The surface covered by this antibody Fv lies mostly on two loop regions of an archaeal Trm112 family protein. One follows a helix near the N-terminus and presents nonpolar side chains and an arginine, while the other is a largely hydrophobic run further along the chain. Nothing was measured in the lab: all structures and outcomes were computed.

Target sequence: MCKLKYRLMDILACPMCRNFPLRLIVFSRDSRYSVKETMRCELYCSYHDGLIEQLKETNCKECYSFEITDGLLICQRCGRWYAIIDEIPIMLPDNFRDRKREREFVERWGDKIPPEILKTLSME

Starting Fv: VH: EVQLVQSGAEVKKPGESLKISCRGSGYTGIFNFIGWVRQMPGKGLEWMGIILIDNSGTRYSPSFQGQVTISADKSINTAYLQWSSLKASDTAMYYCARMVYLLFGAYWYFEYWGQGTLVTVSS VL: DIQMTQSPSSLSASVGDRVTITCRASQSISNYLNWYQQKPGKTPKLLIYAASKLQSGVPSRFSGSGSGTDFTLTISSLQPEDFATYYCQQDYELLSFSFGQGTKVEIK

Co-folded model of the target and the binder:
């Protein structure tokens, strides 16, 4: 199974409106003991939360030392959100969303979700 | 290897019901999307709808909304296409295909196709 | 709905010829355009996705180009096995997968 790195956010687009980049909020991550090789992002650095063209330097060695296990992706254009569960971003269009799994996710991670975002999440 | 096996050819009369199947094997992706495509005799390809077998979520082409039912049985990795009352104009080849949803850029395409099910509706 | 119009409807060409098929979208679809081949009596086969990305196992004589509204499929040196109907298909409209009407290629 591939390990989820911050760099993956440099390629993810909203499944509904294709907006890029998505805002990443990390709830849980693991640390690696060694980092062999890094690759600088092409467009957006989710570790520093900024466009590559606007960042002077990026700490890619530190960034690659982390593997994201759980978190939240937010489309700032349409307001939709997508869970990261066990290193998998659940990037599904509305027709295919699993509302039971989403409720469980919000219950588990709710105290780590910023209050302004928690108020906008759809909860049933 | 990914394989899609469709049910056999059907000869039916107008007004009869029909349910055809598409069974997949060898699929290793996270989400199992199946699309249905119609090809009328001598005509081109028309998409009919898409289903996520995992939870039976569906999306129909506007031209087919209300005309057919797409469903799934996750336990046997099978998608279905169903008519409650066939018309002569339903005579066509019906393909199922595994659709790829590529998270990078949100691209969609029909990657692996079943062999087709020929449906003939005549009186 | 996004309508896809292919041109020409049919063509005849000799082995070794360079063949081009065009596909026009009724509105901009960026690069959300796929190409398929269907040989007579056979199932369709994906050739190109994302306007220009060659599917694994497809011969390099096939290439795709274009973005926005105008797209081209090119066969650089036509082979006898390329006798088929070719379809473009958009995936720009959310969960919509409309096909062009097809272009029949006959080898002469």

Binder residues are marked HC (heavy chain) or LC (light chain) and numbered sequentially along each chain, not by an antibody scheme. At the start, HC Phe33, HC Ile50, HC Leu52 and LC Leu95 gathered around target Phe96. CDR-H3 reached across target Ile11, Met91 and Pro93, and both chains met target Arg18. Each variant was made from the running best and compared with it.

LC L94W, in CDR-L3, gave a far lower predicted affinity than the starting design. The leucine had rested against target Met16, and with tryptophan the complex could not be modelled with confidence. The indole may have been too bulky for the space beside the methionine.

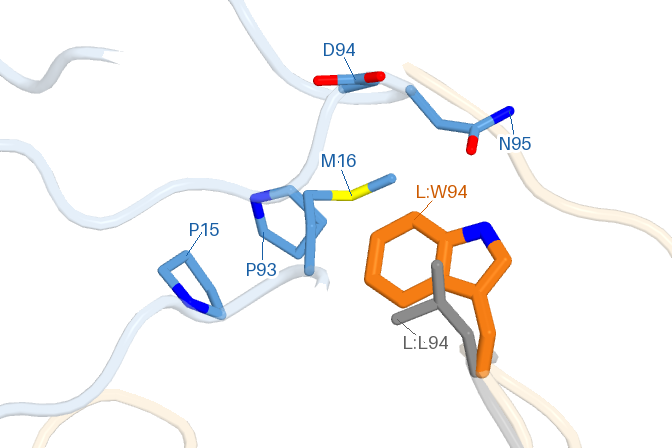
LC L94W near target Pro15, Met16 and Pro93, with the old side chain in gray, the new one in orange and the target residues in blue. Each close-up shows one of several predicted models, with close polar atoms joined by dashes; the text follows the consensus of the predictions, so the two can differ.

With HC N55S/G57S/F104L, predicted affinity was also much lower. In CDR-H2, HC Asn55 had hydrogen-bonded to the backbone of target Phe96, and HC Gly57 had just grazed target Asn95 and Phe96. In CDR-H3, HC Phe104 had leaned on target Ile11. The shorter serine might not reach the asparagine's partner, but no reliable pose emerged and the three effects could not be separated.

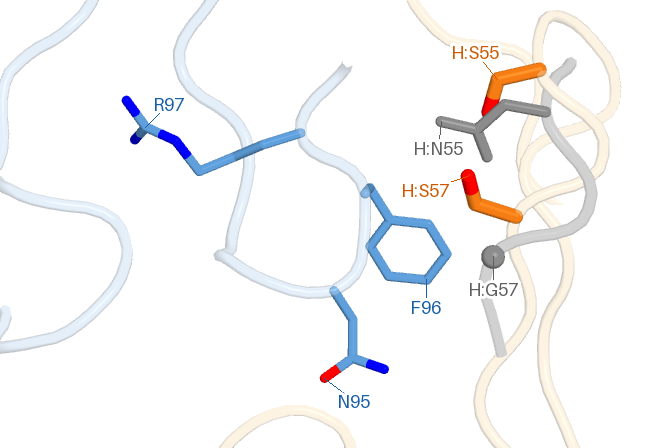
HC N55S/G57S beside target Asn95, Phe96 and Arg97.

HC F33D, in CDR-H1, lowered predicted affinity sharply. The phenylalanine had lain against target Phe96, whereas the aspartate variant had no dependable placement. It probably suffered both from losing an aromatic contact and from bringing a charge, costly to strip of water, into a nonpolar cluster.

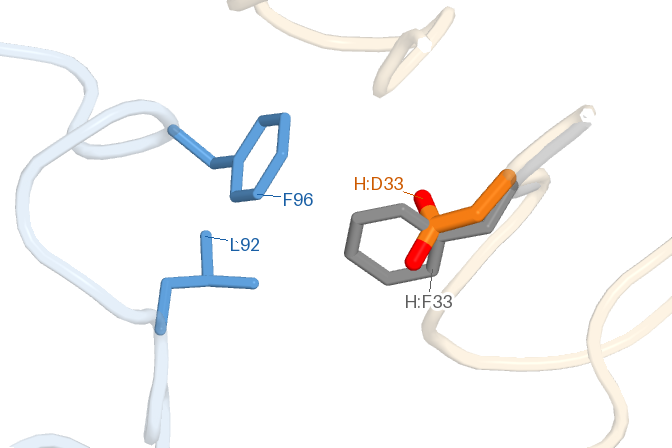
HC F33D laid onto the earlier design's pose, with target Leu92 and Phe96.

HC Y101L, in CDR-H3, raised predicted affinity and became the running best. The tyrosine had touched target Met91 and hydrogen-bonded to its backbone; the leucine settled against target Pro93 instead. Elsewhere, HC Phe31 gained contact with target Ile90, and HC Leu103 formed a main-chain hydrogen bond with the backbone of target Ala13. The smaller nonpolar side chain may have let the loop seat itself well enough to outweigh the lost bond.

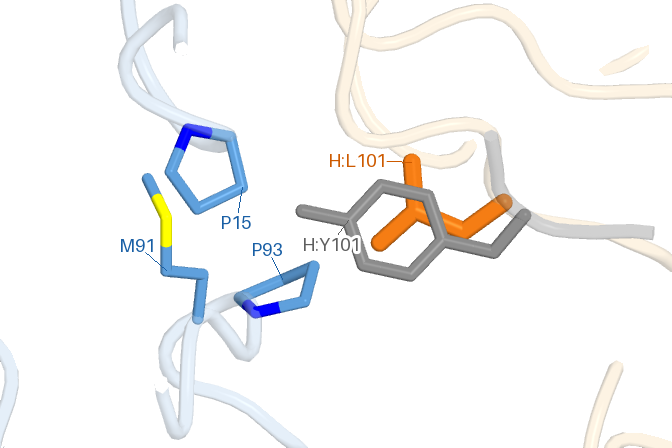
HC Y101L among target Pro15, Met91 and Pro93.

For HC L103M/LC L94V, predicted affinity was higher again, and both mutations were carried forward. HC Met103 kept the leucine's contacts with target Leu12 and Met91 and its backbone bond to Ala13, and also reached target Pro89. LC Val94 touched target Met16, as the leucine had. The added reach of a flexible, unbranched methionine is a plausible explanation, although neither mutation was tried alone.

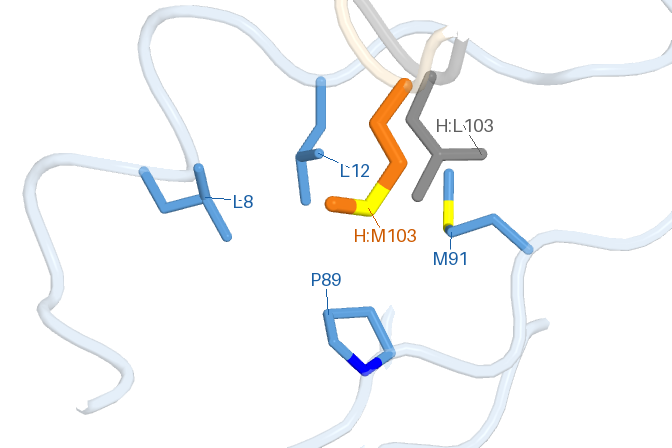
HC L103M with target Leu8, Leu12, Pro89 and Met91.

HC I50F/L52P/LC Y32Q came out far lower in predicted affinity. Both heavy-chain residues had pressed on target Phe96, with HC Leu52 also touching target Leu92, and LC Tyr32 in CDR-L1 had lain along target Arg18. The new pose was too uncertain to read. Proline could have distorted CDR-H2, phenylalanine could have crowded the cluster, or the arginine could have missed its aromatic neighbour.

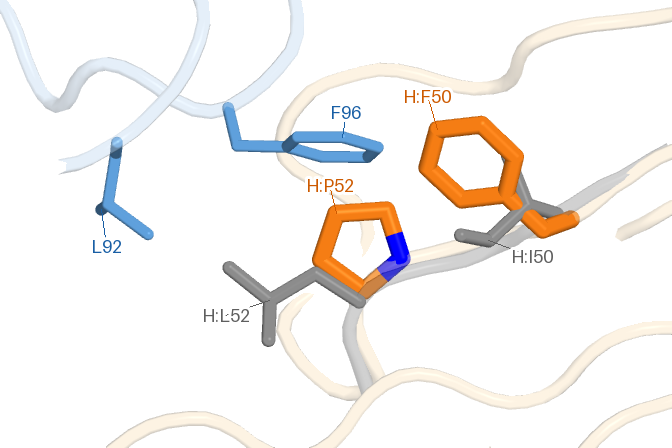
HC I50F/L52P superimposed on the earlier design's pose, next to target Leu92 and Phe96.

HC F104L/G105A/LC Y32M led to a much lower predicted affinity. Locally, little changed: HC Leu104 still met target Ile11, LC Met32 still met target Arg18, and HC Ala105, like the glycine, only brushed the target. However, HC Leu101 lost target Pro93, and HC Met103 lost both target Pro89 and the backbone bond to Ala13. This suggests that CDR-H3 shifted, perhaps because it needed glycine's backbone freedom, though the cause was not isolated.

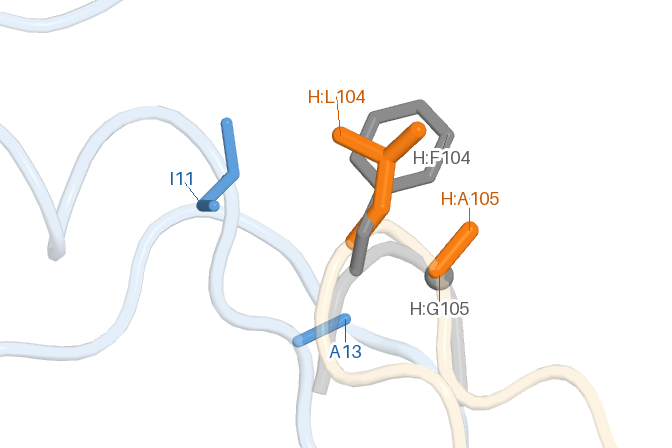
HC F104L/G105A alongside target Ile11 and Ala13.

After HC F33Y/N55T/LC L95F, predicted affinity was far below that of the running best. All three original residues had engaged target Phe96. HC Phe33 had touched it along with target Leu92, HC Asn55 had bonded to its backbone, and LC Leu95 had covered it together with target Pro93 and Asn95. No trustworthy pose resulted, so crowding by the two larger side chains is only one possibility.

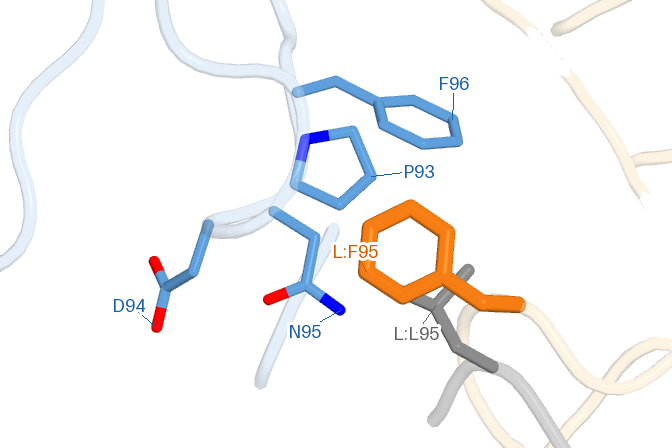
LC L95F near target Pro93, Asp94, Asn95 and Phe96.

HC L52Y/F104A/LC Y92F had a higher predicted affinity and took over as the running best. Each position kept its partners: HC Tyr52 lay against target Leu92 and Phe96, HC Ala104 touched target Ile11, and LC Phe92 bonded to target Arg18 through its own backbone, which needs no hydroxyl. In addition, HC Gly105 formed a backbone-to-backbone hydrogen bond with target Ile11, and HC Trp108 gained contact with target Phe96. The small alanine may have let CDR-H3 approach more closely, but the gain belongs to the three mutations together.

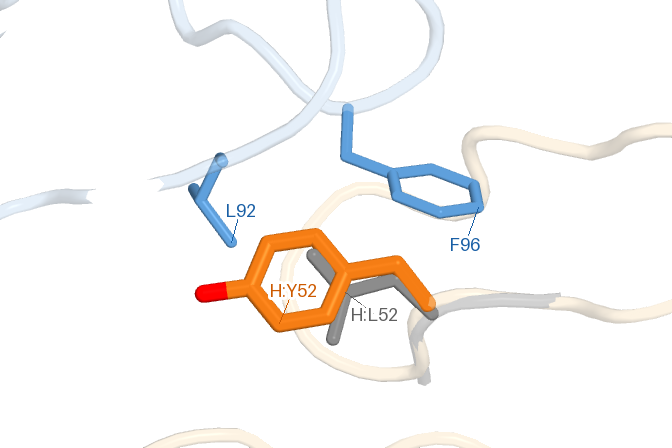
HC L52Y with target Leu92 and Phe96.

HC I30F/LC L95F lowered predicted affinity. In CDR-H1, HC Phe30 made firm contact with target Ile88, which the isoleucine had scarcely reached. LC Phe95 kept target Pro93 and Phe96 but let go of Asn95. HC Arg59 picked up that asparagine through packing and a hydrogen bond, while HC Thr58 lost its backbone bond to it, and HC Trp108 came away from target Pro93 and Phe96. The new contacts apparently did not make up for those displaced.

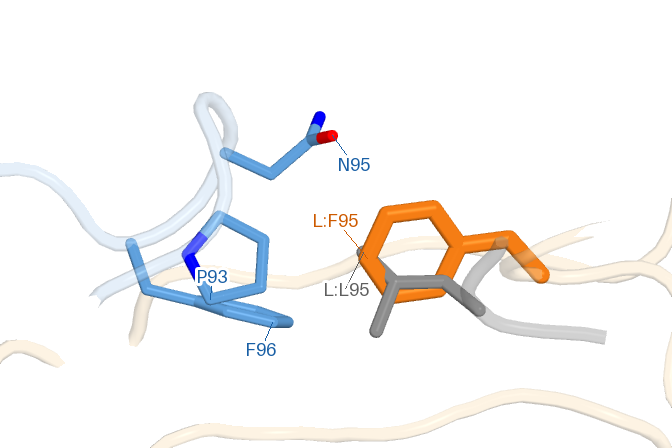
LC L95F beside target Pro93, Asn95 and Phe96.

With HC I50V/L101N, predicted affinity fell steeply. HC Ile50 had touched target Phe96 and HC Leu101 target Pro93, and the variant could not be placed with any certainty. Both mutations removed nonpolar surface, and a polar amide is likely a poor partner for a proline ring, but either change could have been responsible.

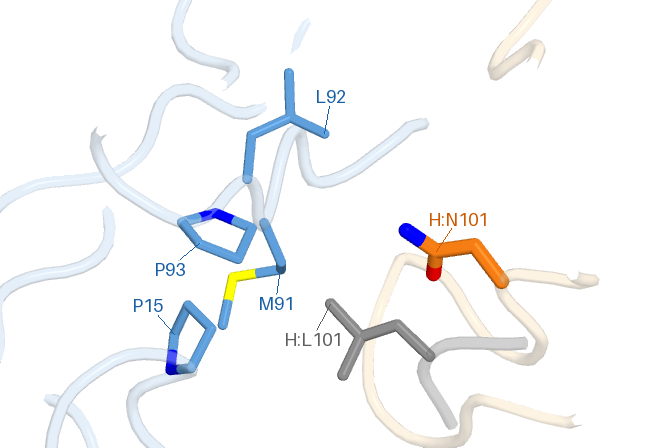
HC L101N among target Pro15, Met91, Leu92 and Pro93.

HC I30M/G57N/A106E was likewise much lower in predicted affinity. HC Ile30 and HC Gly57 had made only glancing contacts, while HC Ala106 in CDR-H3 had nestled against target Arg18 and bonded to it through its own backbone. Glutamate might seem a natural partner for arginine, but there was no credible pose to show a salt bridge. It may not have fitted, or the fault may have lain with the other mutations.

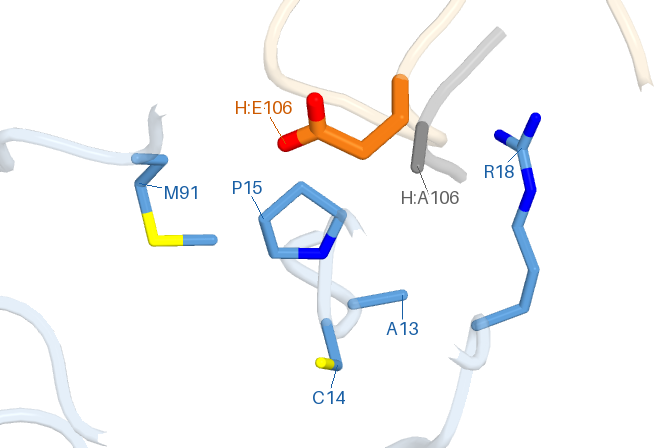
HC A106E near target Ala13, Pro15, Arg18 and Met91.

HC W108M/LC F92E left predicted affinity far lower. The tryptophan in CDR-H3 had spanned target Pro93 and Phe96, whereas methionine made no consistent contact with the target. LC Glu92 retained the backbone bond to target Arg18 without adding a salt bridge. Loss of the broad indole surface is the most visible explanation, though the new charge may have contributed.

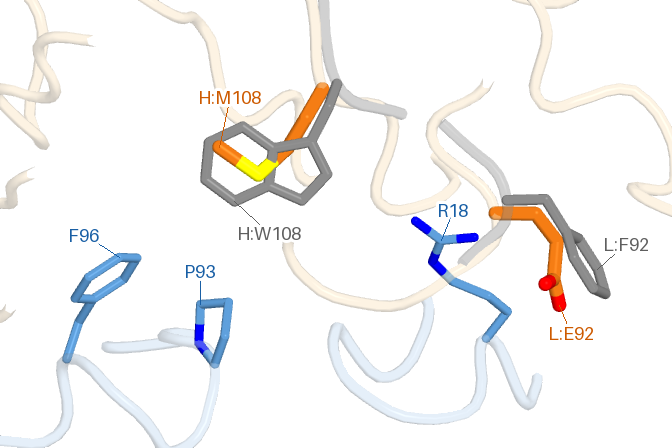
HC W108M/LC F92E with target Arg18, Pro93 and Phe96.

HC G57W alone produced a large drop in predicted affinity. The tryptophan lay against target Asn95 and Phe96, which the glycine had only skimmed, but neighbouring HC Thr58 lost its backbone bond to target Asn95. Glycine probably allowed a close approach or a loop shape that was worth more than the extra packing. The earlier variants carrying serine or asparagine here fit that reading.

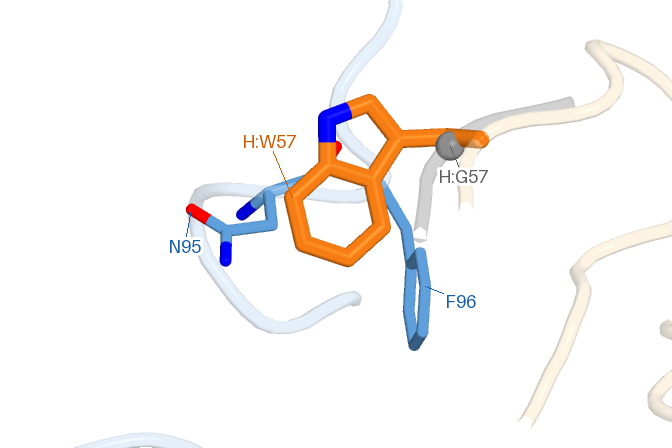
HC G57W next to target Asn95 and Phe96.

For HC F31L/G57Y/LC F92S, predicted affinity was once more far lower. HC Phe31 had rested on target Leu92, HC Gly57 had sat lightly by target Asn95 and Phe96, and the backbone of LC Phe92 had bonded to target Arg18. The modelled pose was unreliable, so new contacts could not explain the result. An aromatic residue in place of the glycine is a reasonable suspect, but two phenylalanine rings were also removed.

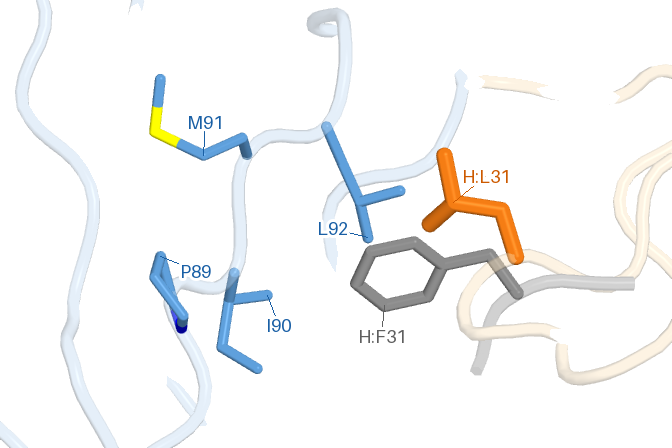
HC F31L laid onto the earlier design's pose, with target Pro89, Ile90, Met91 and Leu92.

The best design overall carried HC L52Y/Y101L/L103M/F104A and LC Y92F/L94V. Its predicted affinity was far higher than that of the starting Fv, and its interface was modelled with confidence.

Final Fv: VH: EVQLVQSGAEVKKPGESLKISCRGSGYTGIFNFIGWVRQMPGKGLEWMGIIYIDNSGTRYSPSFQGQVTISADKSINTAYLQWSSLKASDTAMYYCARMVLLMAGAYWYFEYWGQGTLVTVSS VL: DIQMTQSPSSLSASVGDRVTITCRASQSISNYLNWYQQKPGKTPKLLIYAASKLQSGVPSRFSGSGSGTDFTLTISSLQPEDFATYYCQQDFEVLSFSFGQGTKVEIK

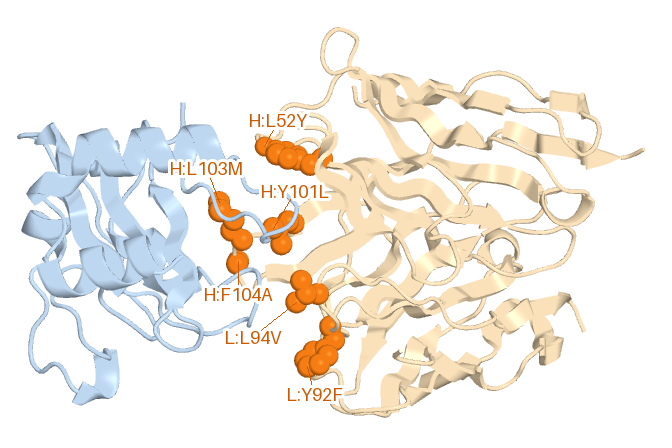
The whole final complex, with the target in pale blue, the binder in pale orange and the side chains that differ from the start as orange spheres.

The predictions favor a binder that surrounds target Leu92, Pro93 and Phe96 with nonpolar surface: aromatic side chains at HC 31, 33, 52 and 108, and aliphatic ones at HC 50, HC 101 and LC 95. Beside this cluster, they favor keeping HC Gly57 and the hydrogen bonds from HC Asn55 to target Phe96 and from HC Thr58 to target Asn95. In CDR-H3, the preferred combination had HC Met103 reaching target Pro89 and Met91, followed by small residues at HC 104 to 106, with the main chain of this stretch bonding to target Ile11, Ala13 and Arg18. The light chain did best with aromatic residues at LC 32 and 92, backbone bonds from LC 91 and 92 to target Arg18, and a modest aliphatic residue at LC 94 against target Met16.

Single mutations most clearly disfavored aspartate at HC 33 and tryptophan at HC 57 or LC 94. Evidence against phenylalanine at LC 95, or glutamates near target Arg18, came only from combinations. In general, the predictions favor side chains that preserve the backbone hydrogen bonds over bulkier ones that add contact at their expense.